# Fitting a minibinder to a surface of mixed chemistry

How can one small protein satisfy a surface where acidic side chains, exposed hydrophobic groups and backbone hydrogen-bonding groups lie close together? Covering nonpolar surface can pay, but burying a polar group without a partner has a cost. This is the problem posed by our target, the Immunity MXAN-0049 protein domain-containing protein from Gammaproteobacteria.

Target sequence: MKYWMPWPKKEGLRILADIKIDYFNQKTYVDSTHKDSEIIGDLNVDYPLFSGIAGQVFSQRLINKIAKFDPEGVTFQPIKLKLPDGSVNNNWCKIVVSAHVDCIDFKRSELDLDEETGLIDFVDKLVLNEEKADRAGYDIFRLHGRFTSIVVSDRIKQAIESVNPIGIRFKPTDGSDPDWY

Starting 93-residue minibinder: RRRRDPAGLAPRGLRDVKDDVVTFFSRLFPEVDRAAVRTLVVAAMIGRFSPEARAILAGLSDEQVGTLVFILQNTGVPIKLEDVLRIRDEARR

Co-folded model of the target and the binder:
């Protein structure tokens, strides 16, 4: 089976704003009313970048497509975005992914390690062992040794693409792209 | 060799994630020394708590441990609250 890494597009939404997290109620508040706040791009983006949010953020319409598969180990944590006009936008959630799969092909991947932890800091090229990934059987998962990244199955990628999403693309993990990064 | 996206479009590097977690936790619990928070974050990420990390953990309340674990789990760190609480309780003996 093919696996894909979600990747933001340059023309997508970028949000620099005050982030407050209610960890007991699993909610994230983003306040963009402060003078140092900045919203760059269109609020219709499905895969935005929030400065200060380390995880992945999907729009509700992507989440609706993903949720139909009931992916194991996946939950969605709401984001409340306060806009400069004072209104609140609820279009996005953080995606929480608990599955970790040991499927990186270290011989074919090009990786940069963090000296302090020995974990993977940046990925210049990601190649997965498809047999190991297939054996684990997850539709959405994180990578052992590179927990900050998520990978999606081909059926999740196709489901997302079926809505003509804005601001997201998918990088292959089968080694077919020589200029992956 | 090009390893980074200057426009910030690539997934964040691990070093940036460490800084974000330390910053978020320190805003909520400024009474905990920032260097101590960083030591705990590194320990959680690698899955090994040094004697220094255990001593720091022993000084944290249930709320502080719970919050730290929750923040780390949201970044993808594969830790469990019960395991971290057990380590803290062992360190308090």
């Amino acid at each position: 089976m093919k696996y894909w890494m979600p990747w933001p597009k340059k023309e997508g939404l970028r949000i620099l704003a005050d982030i407050k997290i209610d960890y007991f109620n699993q909610k994230t508040y983003v306040d963009s009313t402060h003078k140092d706040s900045e919203i760059i791009g269109d609020l219709n983006v499905d895969y935005p970048l929030f400065s200060g949010i380390a995880g992945q953020v999907f729009s509700q319409r992507l989440i609706n497509k993903i949720a139909k598969f009931d992916p194991e180990g996946v939950t969605f944590q709401p984001i409340k975005l306060k806009l400069p006009d004072g209104s609140v936008n609820n279009n996005w959630c953080k995606i929480v992914v608990s599955a970790h799969v040991d499927c990186i092909d270290f011989k074919r991947s090009e990786l940069d390690l963090d000296e302090e932890t020995g974990l993977i800091d940046f990925v210049d090229k990601l190649v997965l062992n498809e047999e190991k990934a297939d054996r684990a059987g997850y539709d959405i998962f994180r990578l052992h040794g590179r927990f900050t990244s998520i990978v999606v199955s081909d059926r999740i990628k196709q489901a997302i693409e079926s809505v003509n999403p804005i601001g997201i693309r998918f990088k292959p993990t089968d080694g077919s792209d020589p200029d992956w990064y | 060799r090009r390893r980074r996206d200057p426009a910030g479009l690539a997934p964040r590097g691990l070093r940036d994630v460490k800084d974000d977690v330390v910053t978020f936790f320190s805003r909520l619990f400024p009474e905990v020394d920032r260097a101590a928070v960083r030591t705990l974050v590194v320990a959680a990420m690698i899955g090994r708590f040094s004697p220094e990390a255990r001593a720091i953990l022993a000084g944290l309340s249930d709320e502080q441990v719970g919050t730290l674990v929750f923040i780390l789990q949201n970044t993808g760190v594969p830790i469990k609250l019960e395991d971290v609480l057990r380590i803290r309780d062992e360190a308090r003996r």

Every structure and every reported effect here comes from prediction, not measurement. Each design edits the binder and is compared with the best so far, the incumbent.

## Design 1

What happens when Arg4Gln and Ala10Pro alter the binder's N-terminal loop?

Result: The modelled interaction gets stronger, and this design becomes the incumbent.

Arg4 formed a salt bridge with target Asp112 and contacted Phe122 and Tyr181; Gln4 only grazes Tyr181. Pro10 gives up alanine's packing on target Trp7 and Tyr181. Binder Asp5 trades its hydrogen bond to Tyr181 for a salt bridge with target Arg169, while binder Arg3 pairs with target Asp124. Proline restricts the backbone and may help reposition the loop, but neither edit can be credited alone.

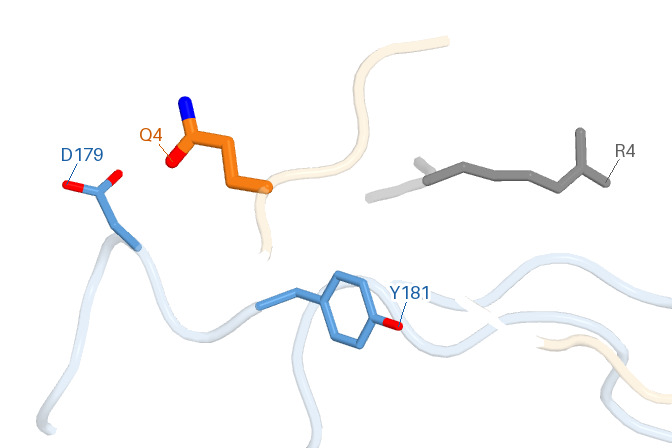
Arg4Gln near target Asp179 and Tyr181, with the old binder laid onto the new pose; old side chains are gray, new ones orange and target residues blue. Dashes in these pictures mark polar contacts in a single prediction; the discussion ignores those that don't recur across predictions.

## Design 2

How does the binder fare with Lys18Tyr in helix 1 and Glu63Leu in helix 4?

Result: It is a far poorer predicted binder.

Lys18 formed salt bridges with target Asp114 and Glu116, whereas neutral tyrosine merely brushes Glu116. Binder Leu14 and Arg15 also lose backbone hydrogen bonds to target Asp121. Position 63 had little contact to lose, so removing the positive charge beside the acidic patch is the likelier cause.

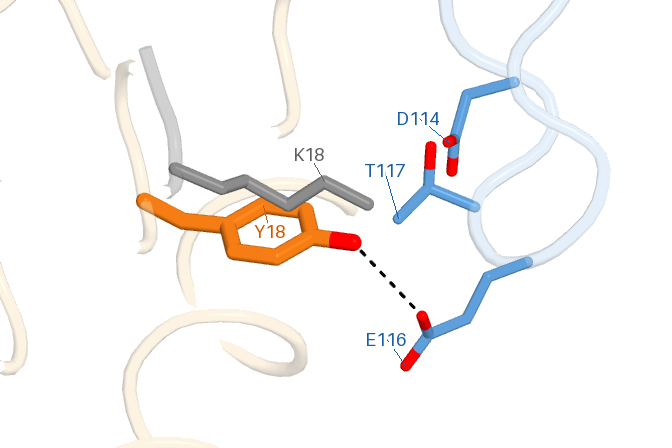
Lys18Tyr with target Asp114, Glu116 and Thr117.

## Design 3

What follows from Phe24Met in helix 1 and Thr67Ser in helix 4?

Result: The prediction is about level, so the incumbent stays.

Binder Phe24 packed against target Ile19 and Ile21; methionine keeps only Ile21. Serine, like threonine, just skims target Tyr23. Position 24 apparently needs no aromatic ring.

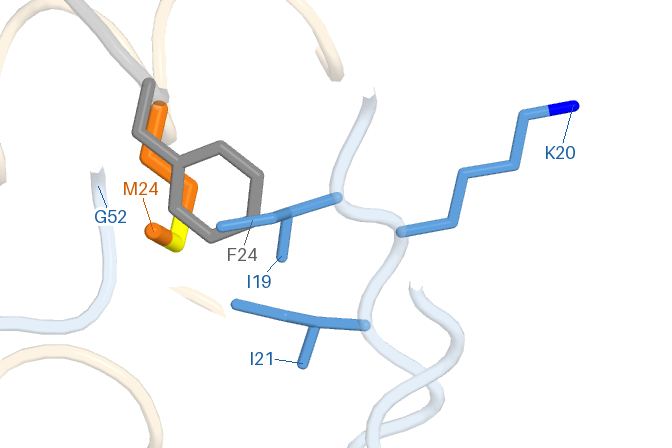
Phe24Met with target Ile19, Lys20, Ile21 and Gly52.

## Design 4

Does it matter if we make Asp5Ser in the N-terminal loop and Phe70Ile in helix 4?

Result: Expected affinity hardly changes, and neither edit is kept.

Ser5 loses the salt bridge to target Arg169. The smaller Ile70 retains target Ile21 and Tyr23 but no longer reaches Gln26 or Gln77. The hydrophobic contacts it preserves may be the ones that count.

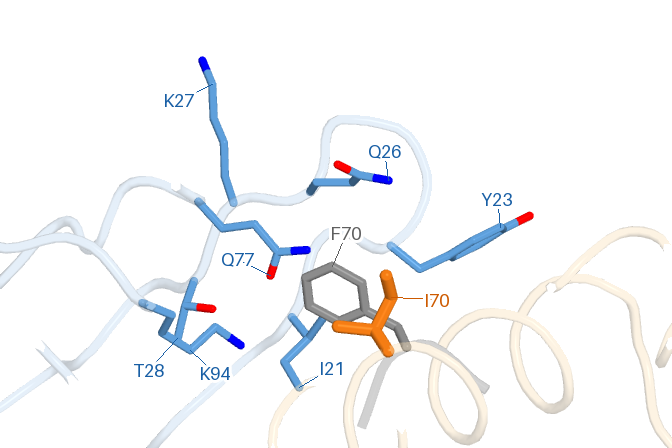
Phe70Ile with target Ile21, Tyr23, Gln26 and Gln77.

## Design 5

Where do Pro11Lys, just before helix 1, and Val42Ala, in helix 2, leave us?

Result: This design comes out behind in the prediction.

Proline and lysine both make only glancing contact around target Phe122. Val42 rested on target Glu116, which the shorter alanine does not hold. Salt bridges from binder Lys18 to Asp114 and from binder Arg38 to Glu116 disappear, as does Leu14's packing on Asp114. Either lost support from valine or a looser loop could unsettle this acidic patch.

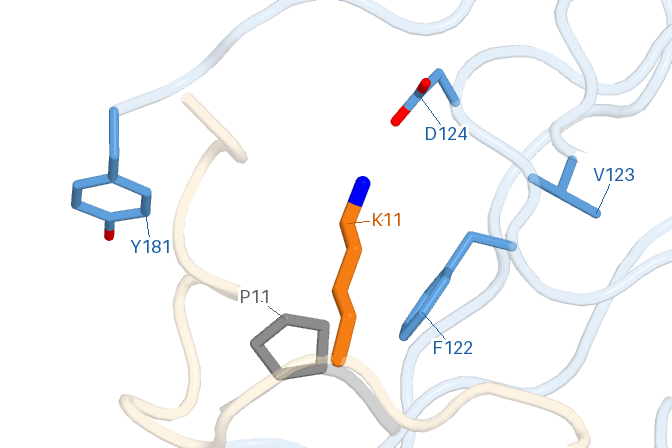
Pro11Lys with target Phe122, Val123, Asp124 and Tyr181.

## Design 6

What should we expect from Ala7Trp in the N-terminal loop and Val17Asn in helix 1?

Result: The pair is expected to reduce affinity sharply.

Ala7 lay against target Lys9 and Lys10, but tryptophan finds no stable partner. Asn17 keeps valine's packing on target Thr148 and adds a hydrogen bond to it. Meanwhile binder Leu14 loses its Asp114 packing and a hydrogen bond to Asp121, and binder Asp5 parts from Arg169. Asparagine is costly to desolvate and suits helices poorly, though the bulky tryptophan could also be responsible.

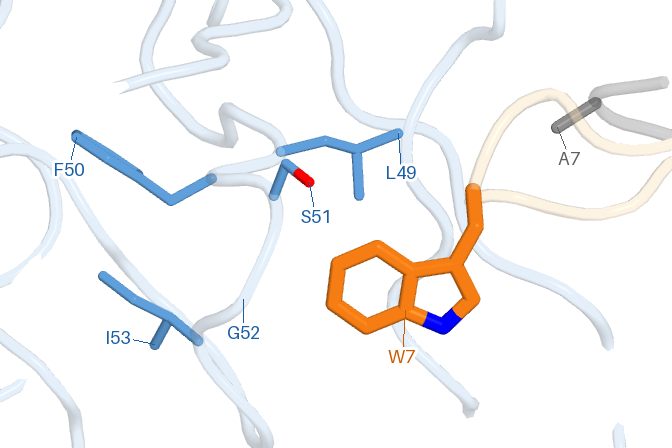
Ala7Trp with target Leu49 through Ile53, the old binder laid onto the new pose.

## Design 7

What comes of replacing two glycines, with Gly13Asn before helix 1 and Gly66Ala in helix 4?

Result: The modelled interaction is essentially unchanged, and the incumbent remains.

Faint contacts become real packing: Asn13 on target Asp121 and Phe122, Ala66 on target Tyr23. Binder Arg12 gains a backbone hydrogen bond to target Arg146, while Asp5 loses its salt bridge. Extra contact need not improve a prediction.

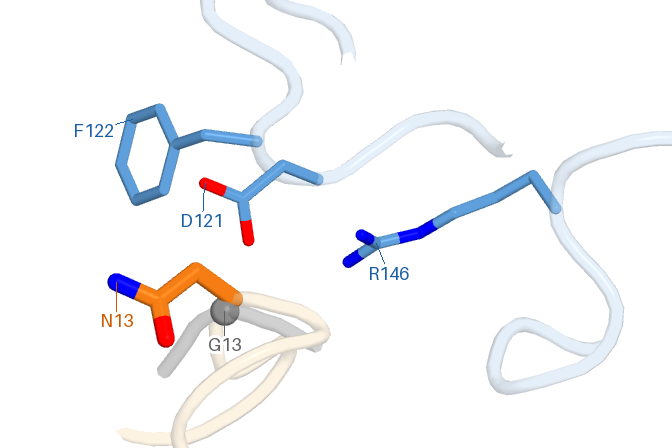
Gly13Asn with target Asp121, Phe122 and Arg146.

## Design 8

How do Phe24Leu and Leu28Gln, one turn apart on helix 1, affect the design?

Result: It is a better predicted binder and takes over as the incumbent.

Leu24 preserves the packing on target Ile19 and Ile21. Leu28 scarcely reached Ile19, but Gln28 packs against Ile21 and hydrogen-bonds to its backbone. In helix 4, Thr67 now meets Ile21 too, and Asn74 gains hydrogen bonds to target Lys94 and Arg142. Binder Arg15 loses a salt bridge to Asp114.

Glutamine plausibly suits this strand because its amide can satisfy a backbone group while its methylenes cover nonpolar surface. Leucine may also contribute, since the edits came together.

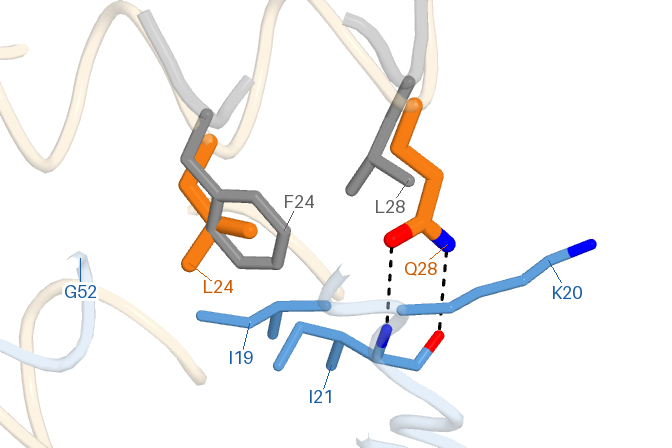
Phe24Leu and Leu28Gln with target Ile19, Lys20, Ile21 and Gly52.

## Design 9

What is the effect of Ala7Gln in the N-terminal loop with Leu14Phe in helix 1?

Result: Predicted affinity holds roughly steady, and the edits are set aside.

Phe14 covers the same target residues as leucine (Asp114, Thr117, Leu119, Asp121 and Phe147) but loses the backbone hydrogen bonds to Asp121. Gln7 goes beyond alanine's light contacts, making a backbone hydrogen bond with target Lys10 and packing on Arg169. Gains and losses may cancel.

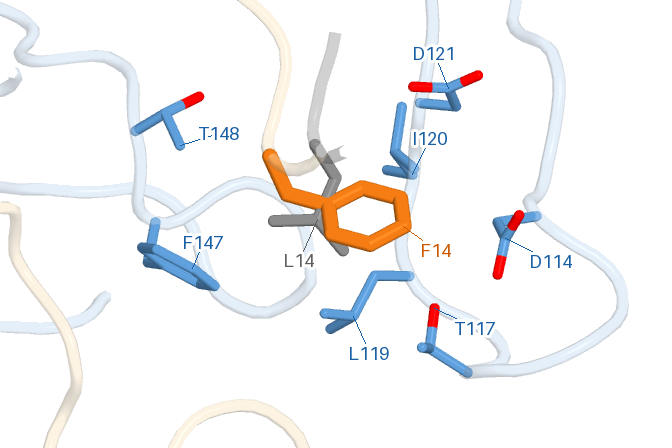
Leu14Phe with target Asp114, Thr117, Leu119, Asp121 and Phe147.

## Design 10

And if we introduce Pro10Leu in the N-terminal loop and Glu63Trp in helix 4?

Result: The design about ties with the incumbent in the prediction and is not adopted.

Leu10 reaches target Trp7, where proline had no lasting contact. Trp63 lies against the target's Phe24, as glutamate did. These spots may be too exposed to reward added hydrophobic bulk.

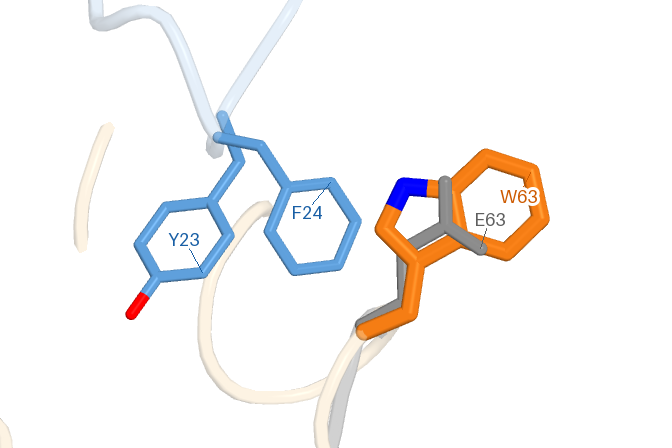
Glu63Trp with target Tyr23 and Phe24.

## Design 11

How do two aspartates fare, Gly8Asp in the N-terminal loop and Leu24Asp in helix 1?

Result: The modelled interaction gets weaker.

Gly8 only brushed target Pro8; Asp8 packs on Trp7 and forms salt bridges with Arg169 and Lys171, and neighbouring loop residues gain contacts too. Asp24, however, largely abandons target Ile19 and Ile21. A short, charged side chain is a poor partner for isoleucines, which probably outweighs the loop's gains.

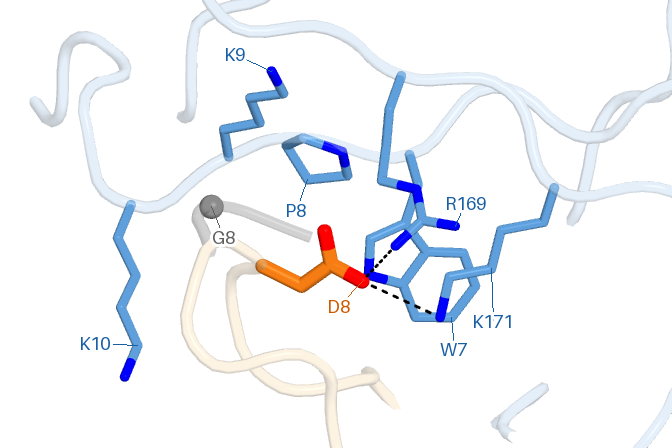
Gly8Asp with target Trp7, Pro8, Arg169 and Lys171, the old binder laid onto the new pose.

## Design 12

What about Gly8Val in the same loop, paired with Glu63Leu in helix 4?

Result: Expected affinity stays about the same, as does the incumbent.

Val8 gains packing on target Trp7, and Leu63 adds target Tyr23 to glutamate's contact with Phe24. Seeing Glu63Leu tolerated here, albeit in a different background, strengthens the suspicion that Lys18Tyr drove the decline in design 2.

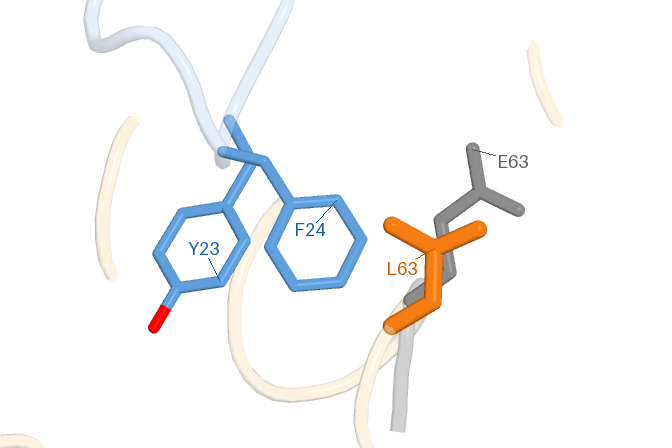
Glu63Leu with target Tyr23 and Phe24.

## Design 13

What do Arg3Gln near the N-terminus and Asn74Phe in helix 4 bring?

Result: The prediction shows no clear difference, so neither is carried forward.

Gln3 settles on target Tyr181, where arginine had no steady partner. Asn74 hydrogen-bonded to target Gln77, Lys94 and Arg142; phenylalanine instead packs on Gln77, Lys94 and Val96, with a backbone hydrogen bond to Lys94. Packing seems able to substitute for polar contacts here.

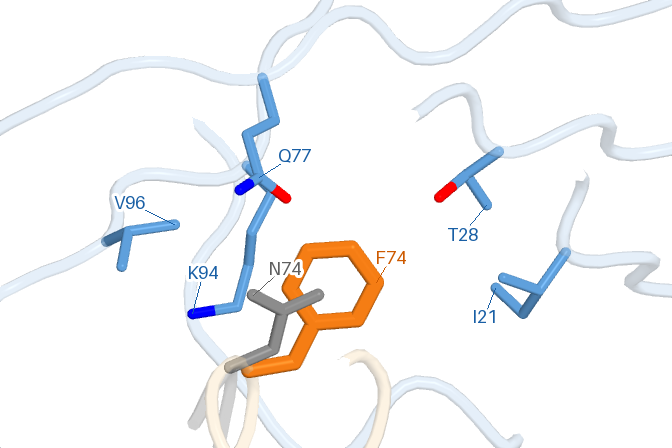
Asn74Phe with target Gln77, Lys94 and Val96.

## Design 14

How does the binder respond to Ala7Met in the N-terminal loop and Gln28Trp in helix 1?

Result: It is a poorer predicted binder.

Met7 loses even alanine's faint contacts. Trp28 lies on target Lys20, giving up glutamine's hydrogen bond and packing at Ile21. Binder Thr67 also leaves Ile21, and Asn74 loses its bond to target Arg142. Several gains of design 8 are undone, which points toward position 28 without isolating it.

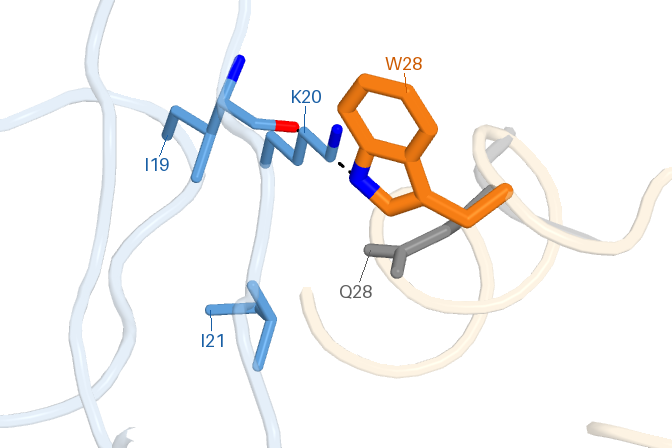
Gln28Trp with target Ile19, Lys20 and Ile21.

## Design 15

What happens with Ile46Gln in helix 2 and Thr67Tyr in helix 4?

Result: These edits are expected to reduce affinity.

Gln46 keeps isoleucine's packing on target Thr117 and adds a hydrogen bond to the Glu116 backbone. Tyr67 extends threonine's Ile21 contact to Tyr23. Yet binder Gln28 loses both its interactions with Ile21, and Asn74 its bond to Arg142. The large ring may crowd out glutamine, although a cost from Gln46 cannot be excluded.

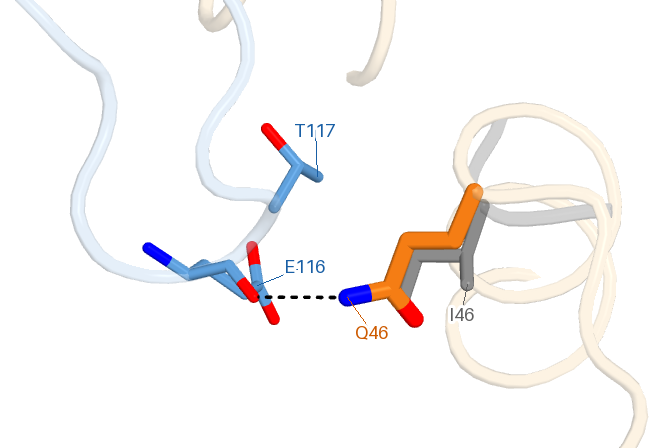
Ile46Gln with target Glu116 and Thr117.

## What does this target want?

Design 8 is the best overall, carrying Arg4Gln, Ala10Pro, Phe24Leu and Leu28Gln. It comes out far ahead of the start in the prediction, with a confidently modelled interface.

Final sequence: RRRQDPAGLPPRGLRDVKDDVVTLFSRQFPEVDRAAVRTLVVAAMIGRFSPEARAILAGLSDEQVGTLVFILQNTGVPIKLEDVLRIRDEARR

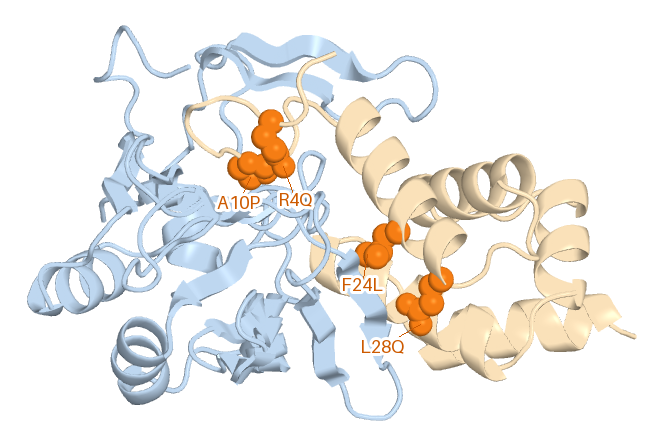
The final complex, with the target pale blue, the binder pale orange and side chains that differ from the start as orange spheres.

At the target's acidic patch, the predictions favor positive side chains: binder Lys18 against Asp114 and Glu116, Arg38 against Glu116, and Arg15 against Asp121. Nonpolar packing accompanies them, from binder Leu14, Val17, Val42 and Ile46, while binder Met45 and Val77, never varied, cover target Phe147.

Around target Ile19 and Ile21, they favor a hydrophobic residue at binder position 24, glutamine at 28 to reach the backbone, a small side chain at 67 and a hydrophobic one at 70. Positions 63 and 74 are more permissive, and extra contacts from the N-terminal loop bring no evident reward.

Because the edits came in pairs, the cautions are inferences. The predictions argue against removing the charge at 18, placing an acid at 24, shrinking 42, making 17 or 46 polar, or putting large aromatic rings at 7, 28 or 67. Above all, they disfavor new contacts that come at the expense of the acidic patch or the grip on target Ile21.